Researcher: The target is fungal FK506-binding protein 1B: MGLEKQTLRMGNGKDHPQPGDPVELNYTGYLYDESNPDHHKGKEFDSSKRRGPLKATIGAGDVIRGWDEGVRQMSLGEKAILTMSGEYAYGEKGFPGLIPPNASLVFEVELLKIKDHGLD

The starting binder is a nanobody: QLQLVETGGGLVKPGGSLRLSCVVSGFTSGNFISAWVRQAPGKELEWVSSIKPDVNLIYYEDSVKGRFTISTDNAKNTLYLQMSSLKPEDTAVYYCARHNLLQVGGRYWGQGTQVTVSS

Predicted starting complex, target first:
Amino acid sequence: MGLEKQTLRMGNGKDHPQPGDPVELNYTGYLYDESNPDHHKGKEFDSSKRRGPLKATIGAGDVIRGWDEGVRQMSLGEKAILTMSGEYAYGEKGFPGLIPPNASLVFEVELLKIKDHGLD
Amino acid sequence: QLQLVETGGGLVKPGGSLRLSCVVSGFTSGNFISAWVRQAPGKELEWVSSIKPDVNLIYYEDSVKGRFTISTDNAKNTLYLQMSSLKPEDTAVYYCARHNLLQVGGRYWGQGTQVTVSS
């Protein structure tokens, strides 16, 4: 499995985060559920809905590997599904009570802003 | 700067109770999972309990289930651990922690509070 990206809504196709770029993202994170036809979305474990967009630096080792590599494949305005195996996420340790050991994850991610550039 | 300060530790007899508090100050961004972690003398760190209210998660390590209760008071930016039916093996330094799940290095720790359960 590794890391896979499925585009749900195309971005502008030209502006991609470079290593070290600050970005703003909306996201919802789910445990992987092989039986769910809706992109294998299982139990939700995190989202940006309550606190607003996540501000992060991409390509610099500041976020989990699956984001660091997957968000760089997105263009400004793109909404995508990032599906990742445990080595791209929380690994053998997981996170007690929330993320099982070696769990695969599914994120729905929307790239809202790169540096000072946004959709507006 | 984010700071976590634990209080409420002390010496208590077996069967007794204590409530630990962790006051969080400073700015935080994103969603956090909050936790209590302990270290007994000569032992490795042990994850005791976690809470993430936005997804209705509460986790307890098996040895404390039914005896410890984790909770939060968002108005006071405070995390609690209510401990009851304390046993000598609960003796440890208890740390509160906050962890930003997506960010590497997004884990913050307090200085710890000593809990000693002894006759």
């Amino acid at each position: 499995m590794g890391l896979e990206k499925q585009t749900l809504r195309m971005g502008n196709g030209k502006d991609h985060p470079q290593p070290g770029d600050p970005v703003e993202l909306n996201y919802t994170g789910y445990l992987y559920d092989e039986s769910n036809p809706d992109h294998h979305k299982g139990k939700e474990f995190d989202s940006s809905k309550r606190r607003g967009p996540l501000k992060a630096t991409i390509g610099a080792g500041d976020v989990i590997r699956g984001w660091d590599e997957g968000v760089r494949q997105m263009s400004l305005g793109e909404k995508a599904i990032l599906t990742m195996s445990g080595e791209y996420a929380y690994g053998e340790k997981g996170f007690p009570g929330l993320i099982p050991p070696n769990a695969s994850l599914v994120f729905e991610v929307e790239l809202l802003k790169i540096k000072d550039h946004g959709l507006d | 700067q984010l700071q976590l300060v634990e209080t409420g530790g002390g010496l208590v007899k077996p069967g007794g109770s204590l409530r630990l508090s962790c006051v969080v100050s400073g700015f935080t961004s994103g969603n956090f999972i909050s936790a209590w972690v302990r270290q007994a003398p000569g032992k490795e760190l042990e994850w005791v309990s976690s809470i993430k209210p936005d997804v209705n998660l509460i986790y307890y390590e098996d040895s404390v289930k039914g005896r410890f209760t984790i909770s939060t008071d968002n108005a006071k930016n405070t995390l609690y651990l209510q401990m009851s039916s304390l046993k000598p093996e609960d003796t440890a330094v208890y740390y509160c922690a906050r962890h930003n799940l997506l960010q590497v290095g997004g884990r913050y720790w307090g200085q710890g509070t000593q809990v000693t359960v002894s006759s």

Where do they meet?

Modeller: Every structure and outcome here is computed; none comes from measurement. Numbering runs sequentially along each chain, without an antibody scheme.

The binder's CDR3 loop reaches into a hydrophobic pocket lined by target Tyr27, Ile64, Trp67 and Phe107. Around it, the target offers a nonpolar loop from Phe95 to Leu98, an edge at Asp62, and a charged patch of Asp46, Arg50 and Arg51.

Researcher: Is predicted binding gained or reduced with V104R?

Modeller: Neither; it's about unchanged, so the start remains the incumbent, our best design so far. In CDR3, arginine adds a hydrogen bond to target Val63's backbone but stops packing against target Asp62. The backbone bond to Asp62 survives, which may explain the tolerance.

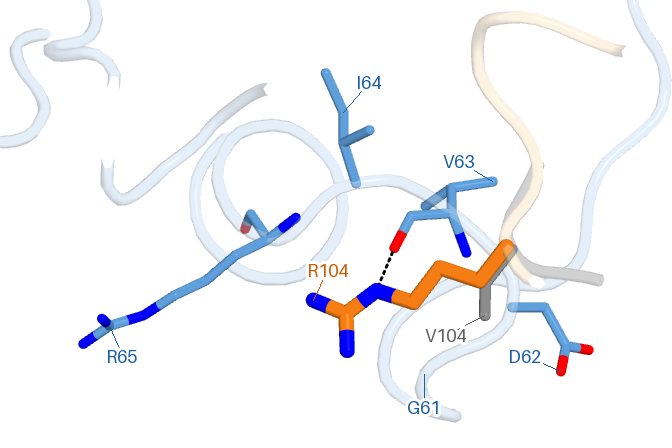
V104R near target Asp62 and Val63, with the old side chain gray, the new orange and target residues blue. Each close-up shows one of several predicted models, with close polar atoms joined by dashes; the text counts only contacts that most of the models share.

Researcher: Predicted gain, loss or no change from L102F?

Modeller: Loss. Binder Leu102 occupies the pocket and makes a backbone hydrogen bond with target Ile64. Phenylalanine yields no reliable pose; its rigid ring may fit poorly there.

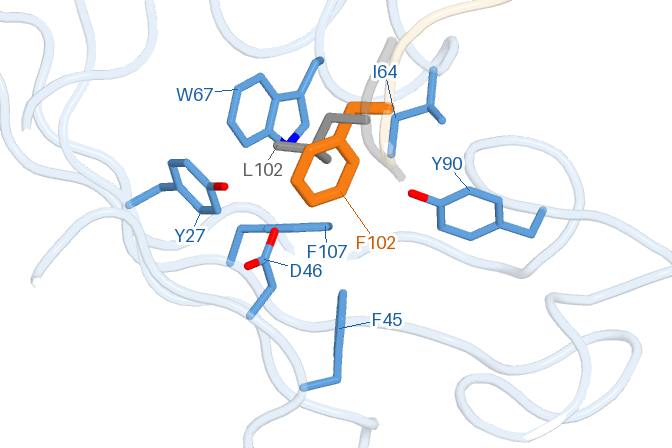
L102F among target Tyr27, Ile64, Trp67 and Phe107.

Researcher: Does S50R+L101F make the modelled binder less effective?

Modeller: Yes, far less. Binder Ser50 in CDR2 grazes target Pro96, while binder Leu101 rests against target Asp46, Phe95 and Leu98. Both replacements add bulk, so crowding is plausible, but there is no trustworthy pose to check.

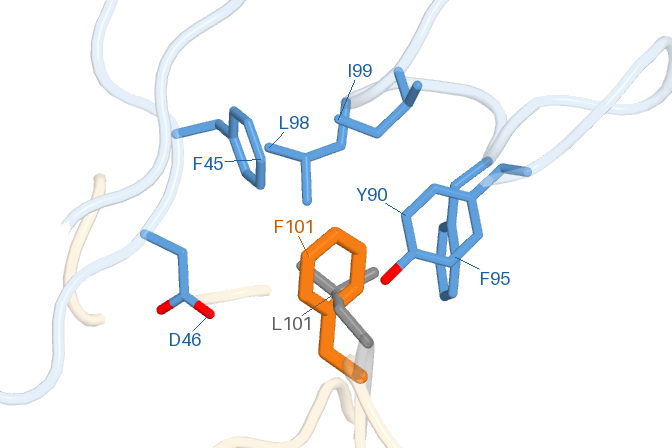
L101F near target Asp46, Tyr90, Phe95 and Leu98.

Researcher: Relative to the incumbent, is N31K+L57W predicted to be tighter or looser?

Modeller: Looser. Binder Asn31 in CDR1 hydrogen-bonds to target Asp46 and Ser47, and binder Leu57 in CDR2 touches target Leu98. Lysine may be too long for those bonds, or tryptophan too bulky, but the variant's placement is uncertain.

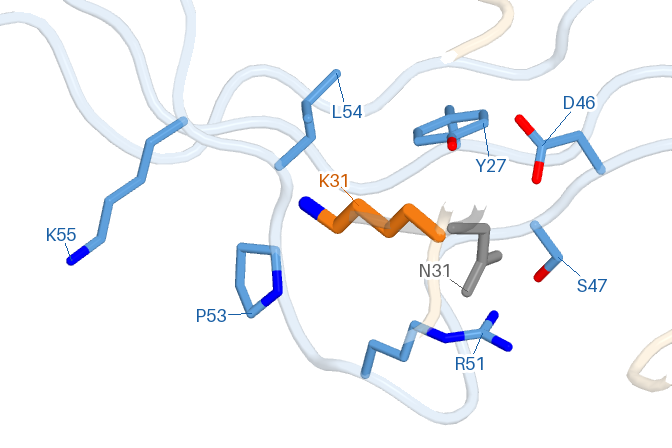
N31K near target Asp46, Ser47 and Arg51.

Researcher: I only have budget for variants expected to improve binding. Does Y59F+L102S qualify?

Modeller: It doesn't; predicted binding goes down. Binder Tyr59, lying against target Gly97, loses its hydroxyl, while small, polar serine probably leaves the pocket underfilled. No dependable pose emerges, and either edit could contribute.

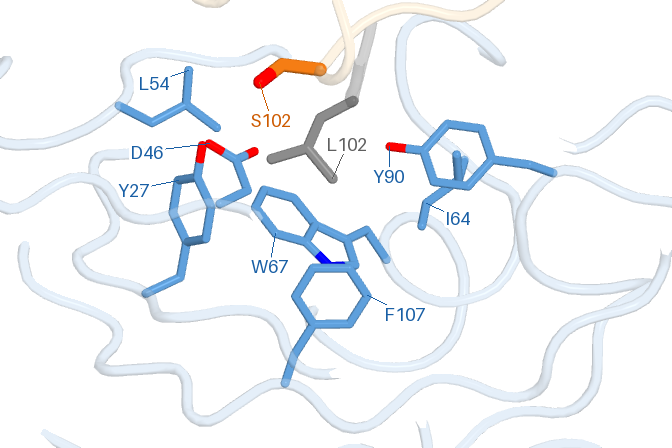
L102S among target Tyr27, Trp67 and Phe107.

Researcher: Is binding gained or reduced with L57F?

Modeller: Gained, in the prediction, making this the incumbent. Leucine reaches only target Leu98, whereas phenylalanine also covers Gly97, suggesting that a flat ring suits this loop. Elsewhere, binder Asn31 gains packing with target Arg51 and binder Leu101 with target Tyr90, though binder Ile33 leaves target Leu98.

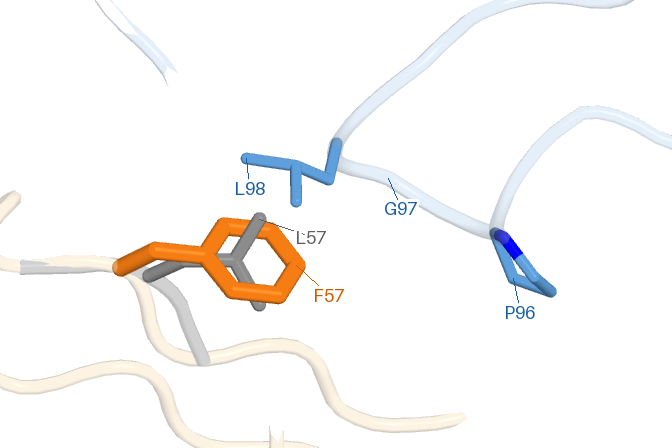
L57F beside target Pro96, Gly97 and Leu98.

Researcher: Gain, loss or no change from L102Y+R107H?

Modeller: A large predicted loss. Tyrosine keeps the backbone bond and touches target Leu54 and Trp67, but gives up packing with Tyr27, Ile64 and Phe107. The pocket again seems ill suited to a ring. Binder position 107 in CDR3 has no stable contact either way, though it could matter indirectly.

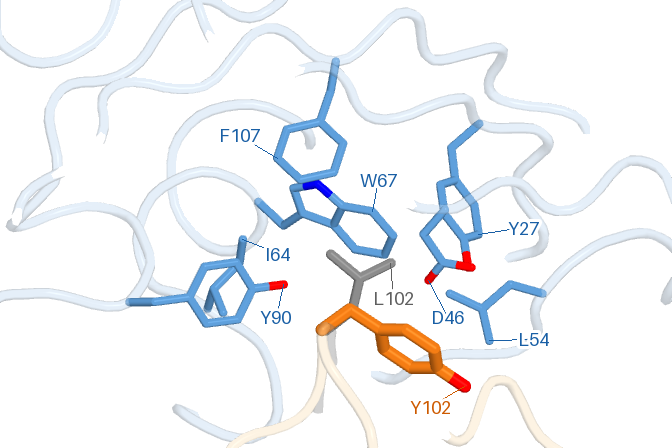
L102Y among target Tyr27, Leu54, Trp67 and Phe107.

Researcher: Does I33M+G105T render the binder less effective?

Modeller: No, it's predicted to be more effective, and both edits carry forward. In CDR1, methionine lies against target Phe95 as isoleucine does. In CDR3, threonine packs against and hydrogen-bonds to target Asp62, where glycine has no lasting contact. Binder Gln103 also gains a bond to that aspartate. This polar network may explain the improvement, but neither edit is isolated.

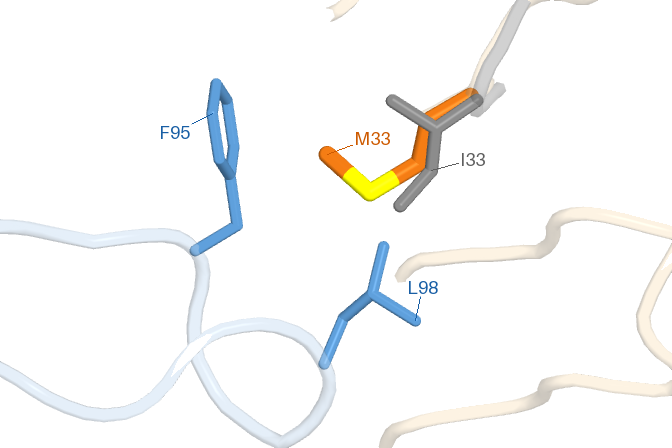
I33M beside target Phe95 and Leu98.

Researcher: Against the incumbent, is Q103V tighter or looser?

Modeller: Neither; predicted affinity roughly matches, so the incumbent stays. Valine keeps contact with target Leu54 but cannot make glutamine's hydrogen bonds to target Lys55 and Asp62. Those bonds may add little over bonds to water, or new packing between binder Leu101 and target Asp46 may compensate.

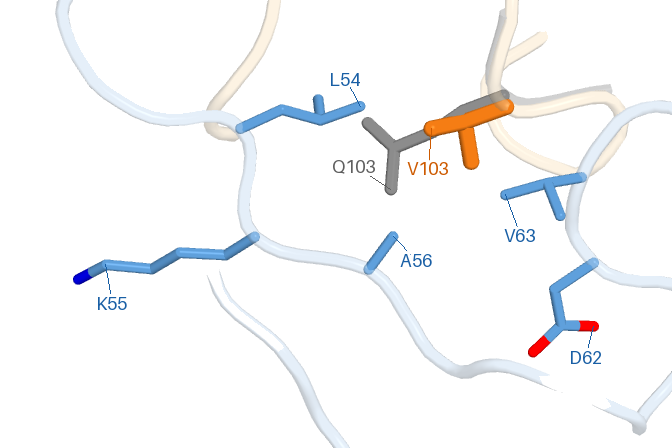
Q103V near target Leu54, Lys55 and Asp62.

Researcher: Does F57H+R107S qualify for my budget?

Modeller: It doesn't; computed binding falls. Histidine still covers target Gly97 and Leu98, but its more polar ring may suit them less. Serine loses arginine's faint contact with target Tyr90 and Phe95, and binder Gln103 loses its packing on target Leu54 and its bond to Lys55.

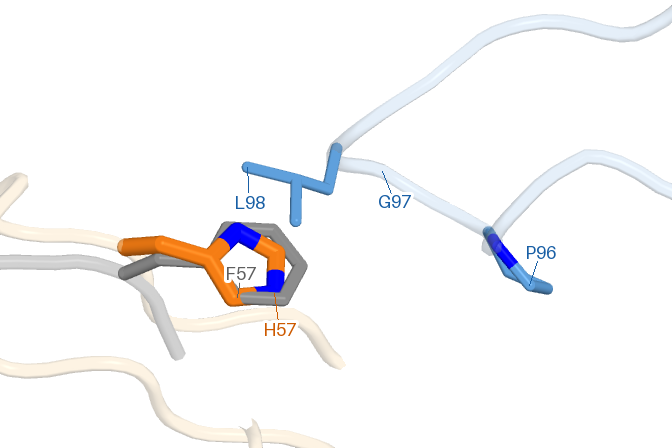
F57H beside target Pro96, Gly97 and Leu98.

Researcher: Is predicted binding gained or reduced with P53R+L102I?

Modeller: Gained, and this variant becomes the incumbent. Isoleucine trades packing on target Ile64 for Val63, keeping the backbone bond and the contacts with target Tyr27, Leu54, Trp67 and Phe107. Its branching may suit the pocket better. In CDR2, arginine just brushes target Arg50, where proline has no steady contact, but removing proline could relax the loop, so either edit may help.

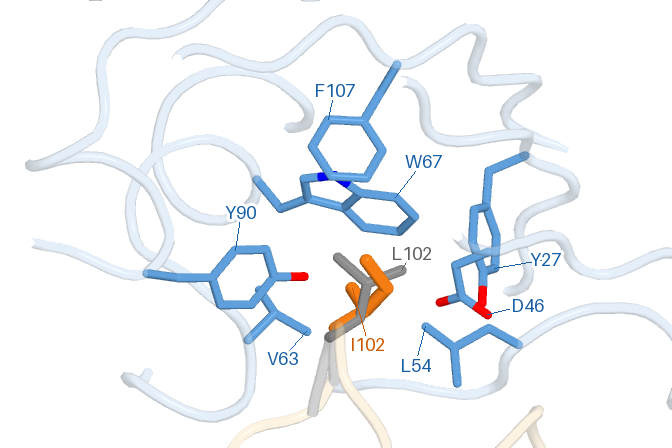
L102I among target Tyr27, Leu54, Val63 and Trp67.

Researcher: Gain, loss or no change from F27W+I102M?

Modeller: A large computed loss. Unbranched, flexible methionine drops isoleucine's contacts with target Leu54 and Val63, perhaps filling the pocket less snugly. In CDR1, tryptophan loses a slight contact with target Arg51, and binder Thr28 and Gly30 lose their backbone bonds to it.

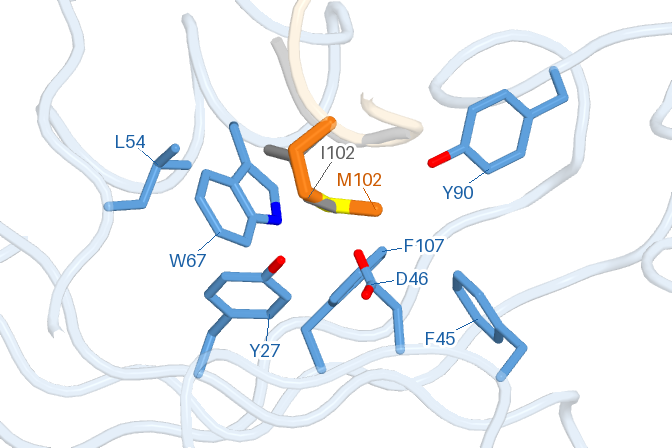
I102M among target Tyr27, Leu54, Trp67 and Phe107.

Researcher: Does R53E+D54R leave the binder less effective?

Modeller: Yes, much less, as modelled. Binder Asp54 sits near a like charge, target Asp46, but arginine meets like charges too, target Arg50 and Arg51. Repulsion may explain why binder Gly30 and Phe32 lose contacts with the latter. The new glutamate finds no steady partner.

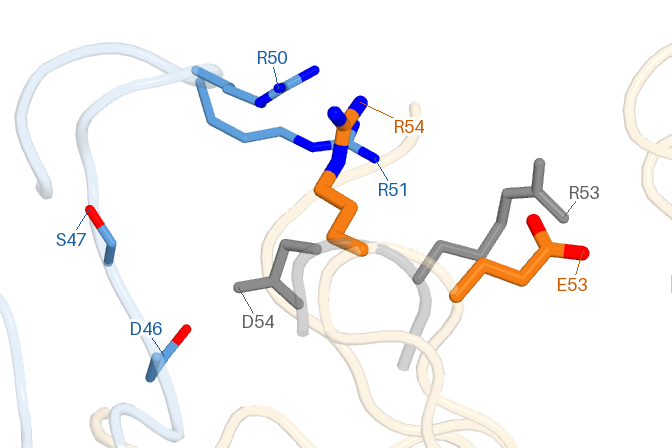
R53E+D54R near target Asp46, Arg50 and Arg51.

Researcher: Is V104W+T105H expected to be tighter or looser than the incumbent?

Modeller: Looser. Tryptophan retains valine's contacts and adds a bond to target Val63's backbone. However, histidine only skims target Asp62, losing threonine's hydrogen bond, and binder Gln103 loses its bond there too. This edge may not accommodate two larger residues.

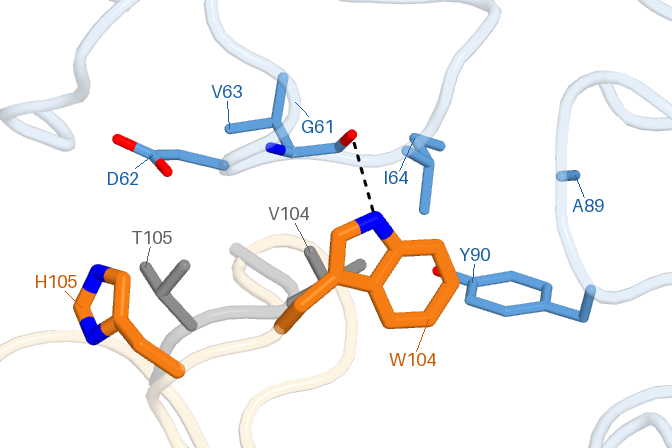
V104W+T105H beside target Asp62, Val63 and Ile64.

Researcher: Does Y59V+R107N earn a place in the budget?

Modeller: No; predicted binding drops sharply. Valine hardly reaches target Pro96, where tyrosine now packs, and asparagine loses arginine's light touch on target Phe95. Binder Trp47 and His99 also leave that phenylalanine, suggesting that the shorter side chains support this face poorly.

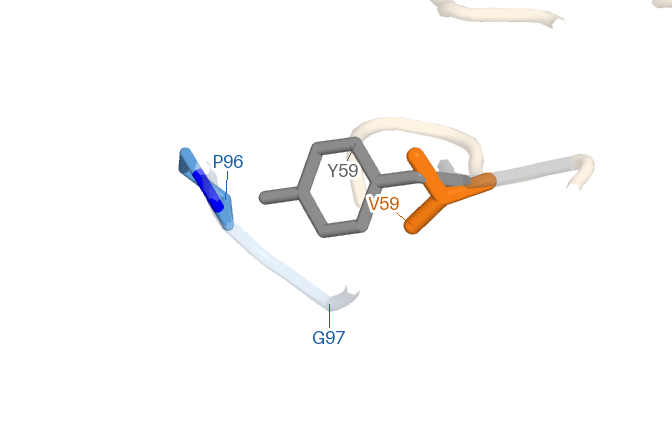
Y59V beside target Pro96 and Gly97.

Researcher: Is binding gained or reduced with G30R+T105D?

Modeller: Greatly reduced, by prediction. Arginine packs against target Arg51 in place of glycine's backbone bond, and aspartate loses threonine's bond to target Asp62. Each edit brings like charges together, so repulsion is plausible at both sites.

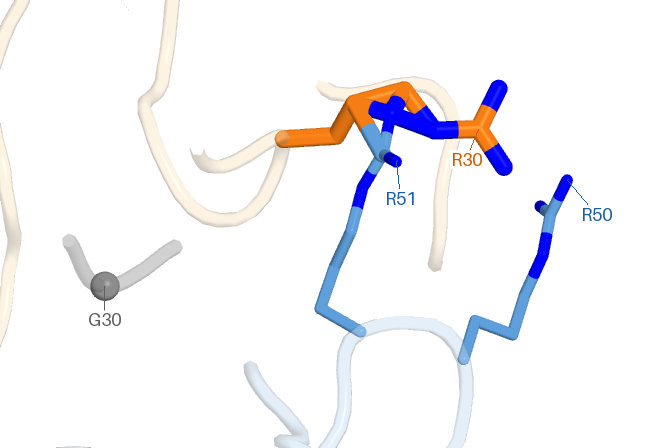
G30R near target Arg50 and Arg51, with the old binder laid onto the new pose.

Researcher: Gain, loss or no change from F57M+R107L?

Modeller: A large modelled loss. Methionine still touches target Gly97 and Leu98, while leucine loses a marginal contact with target Phe95. Elsewhere, some packing is gained, but hydrogen bonds to target Arg51 and Asp62 are lost. The contacts don't fully explain so large a drop.

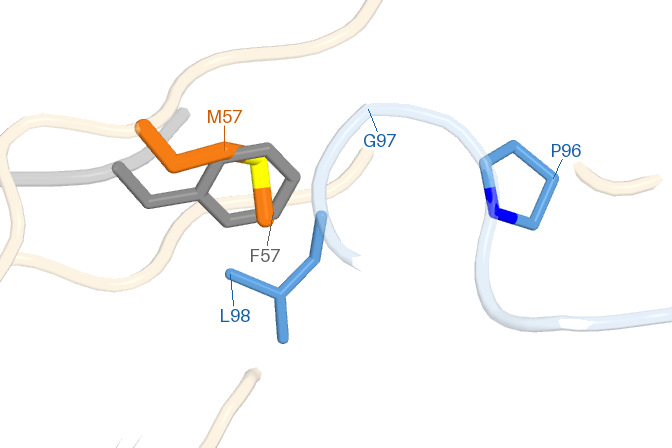
F57M beside target Pro96, Gly97 and Leu98.

Researcher: Which design is best overall?

Modeller: The one carrying I33M+P53R+L57F+L102I+G105T, which is predicted to bind far better than the start and has a confidently modelled interface: QLQLVETGGGLVKPGGSLRLSCVVSGFTSGNFMSAWVRQAPGKELEWVSSIKRDVNFIYYEDSVKGRFTISTDNAKNTLYLQMSSLKPEDTAVYYCARHNLIQVTGRYWGQGTQVTVSS

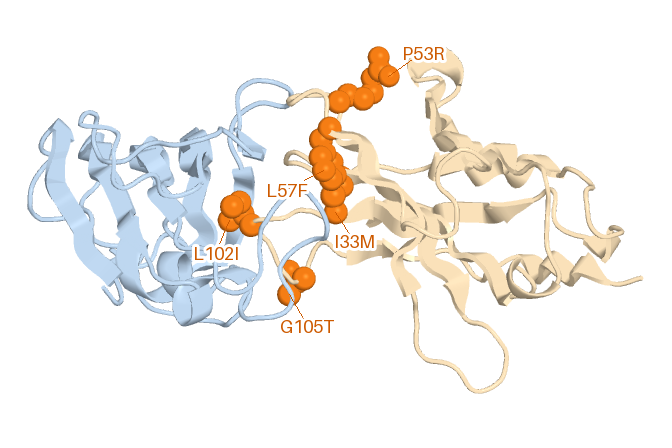
The final complex, with the target pale blue, the binder pale orange and side chains differing from the start as orange spheres.

Researcher: What does this target want from a binder?

Modeller: The predictions favor a branched aliphatic side chain in the pocket at binder position 102, isoleucine in the best design, with Leu101 beside it. Over the target's nonpolar loop, they favor binder Phe57, the only isolated gain, alongside Met33, Trp47, Tyr59 and His99.

At target Asp62, they favor a backbone bond from binder position 104 and a small hydrogen-bonding residue at 105. Binder positions 103 and 104 each tolerate a substitution. At the charged patch, the best design pairs binder Asn31 and Lys52 with target Asp46, and offers CDR1 backbone to target Arg51.

The predictions argue against rings, serine or methionine at binder position 102, arginine at 30 or 54, aspartate at 105, and replacing Arg107 despite its sparse contacts. Apart from phenylalanine at 102, these cautions rest on paired edits and remain inferences.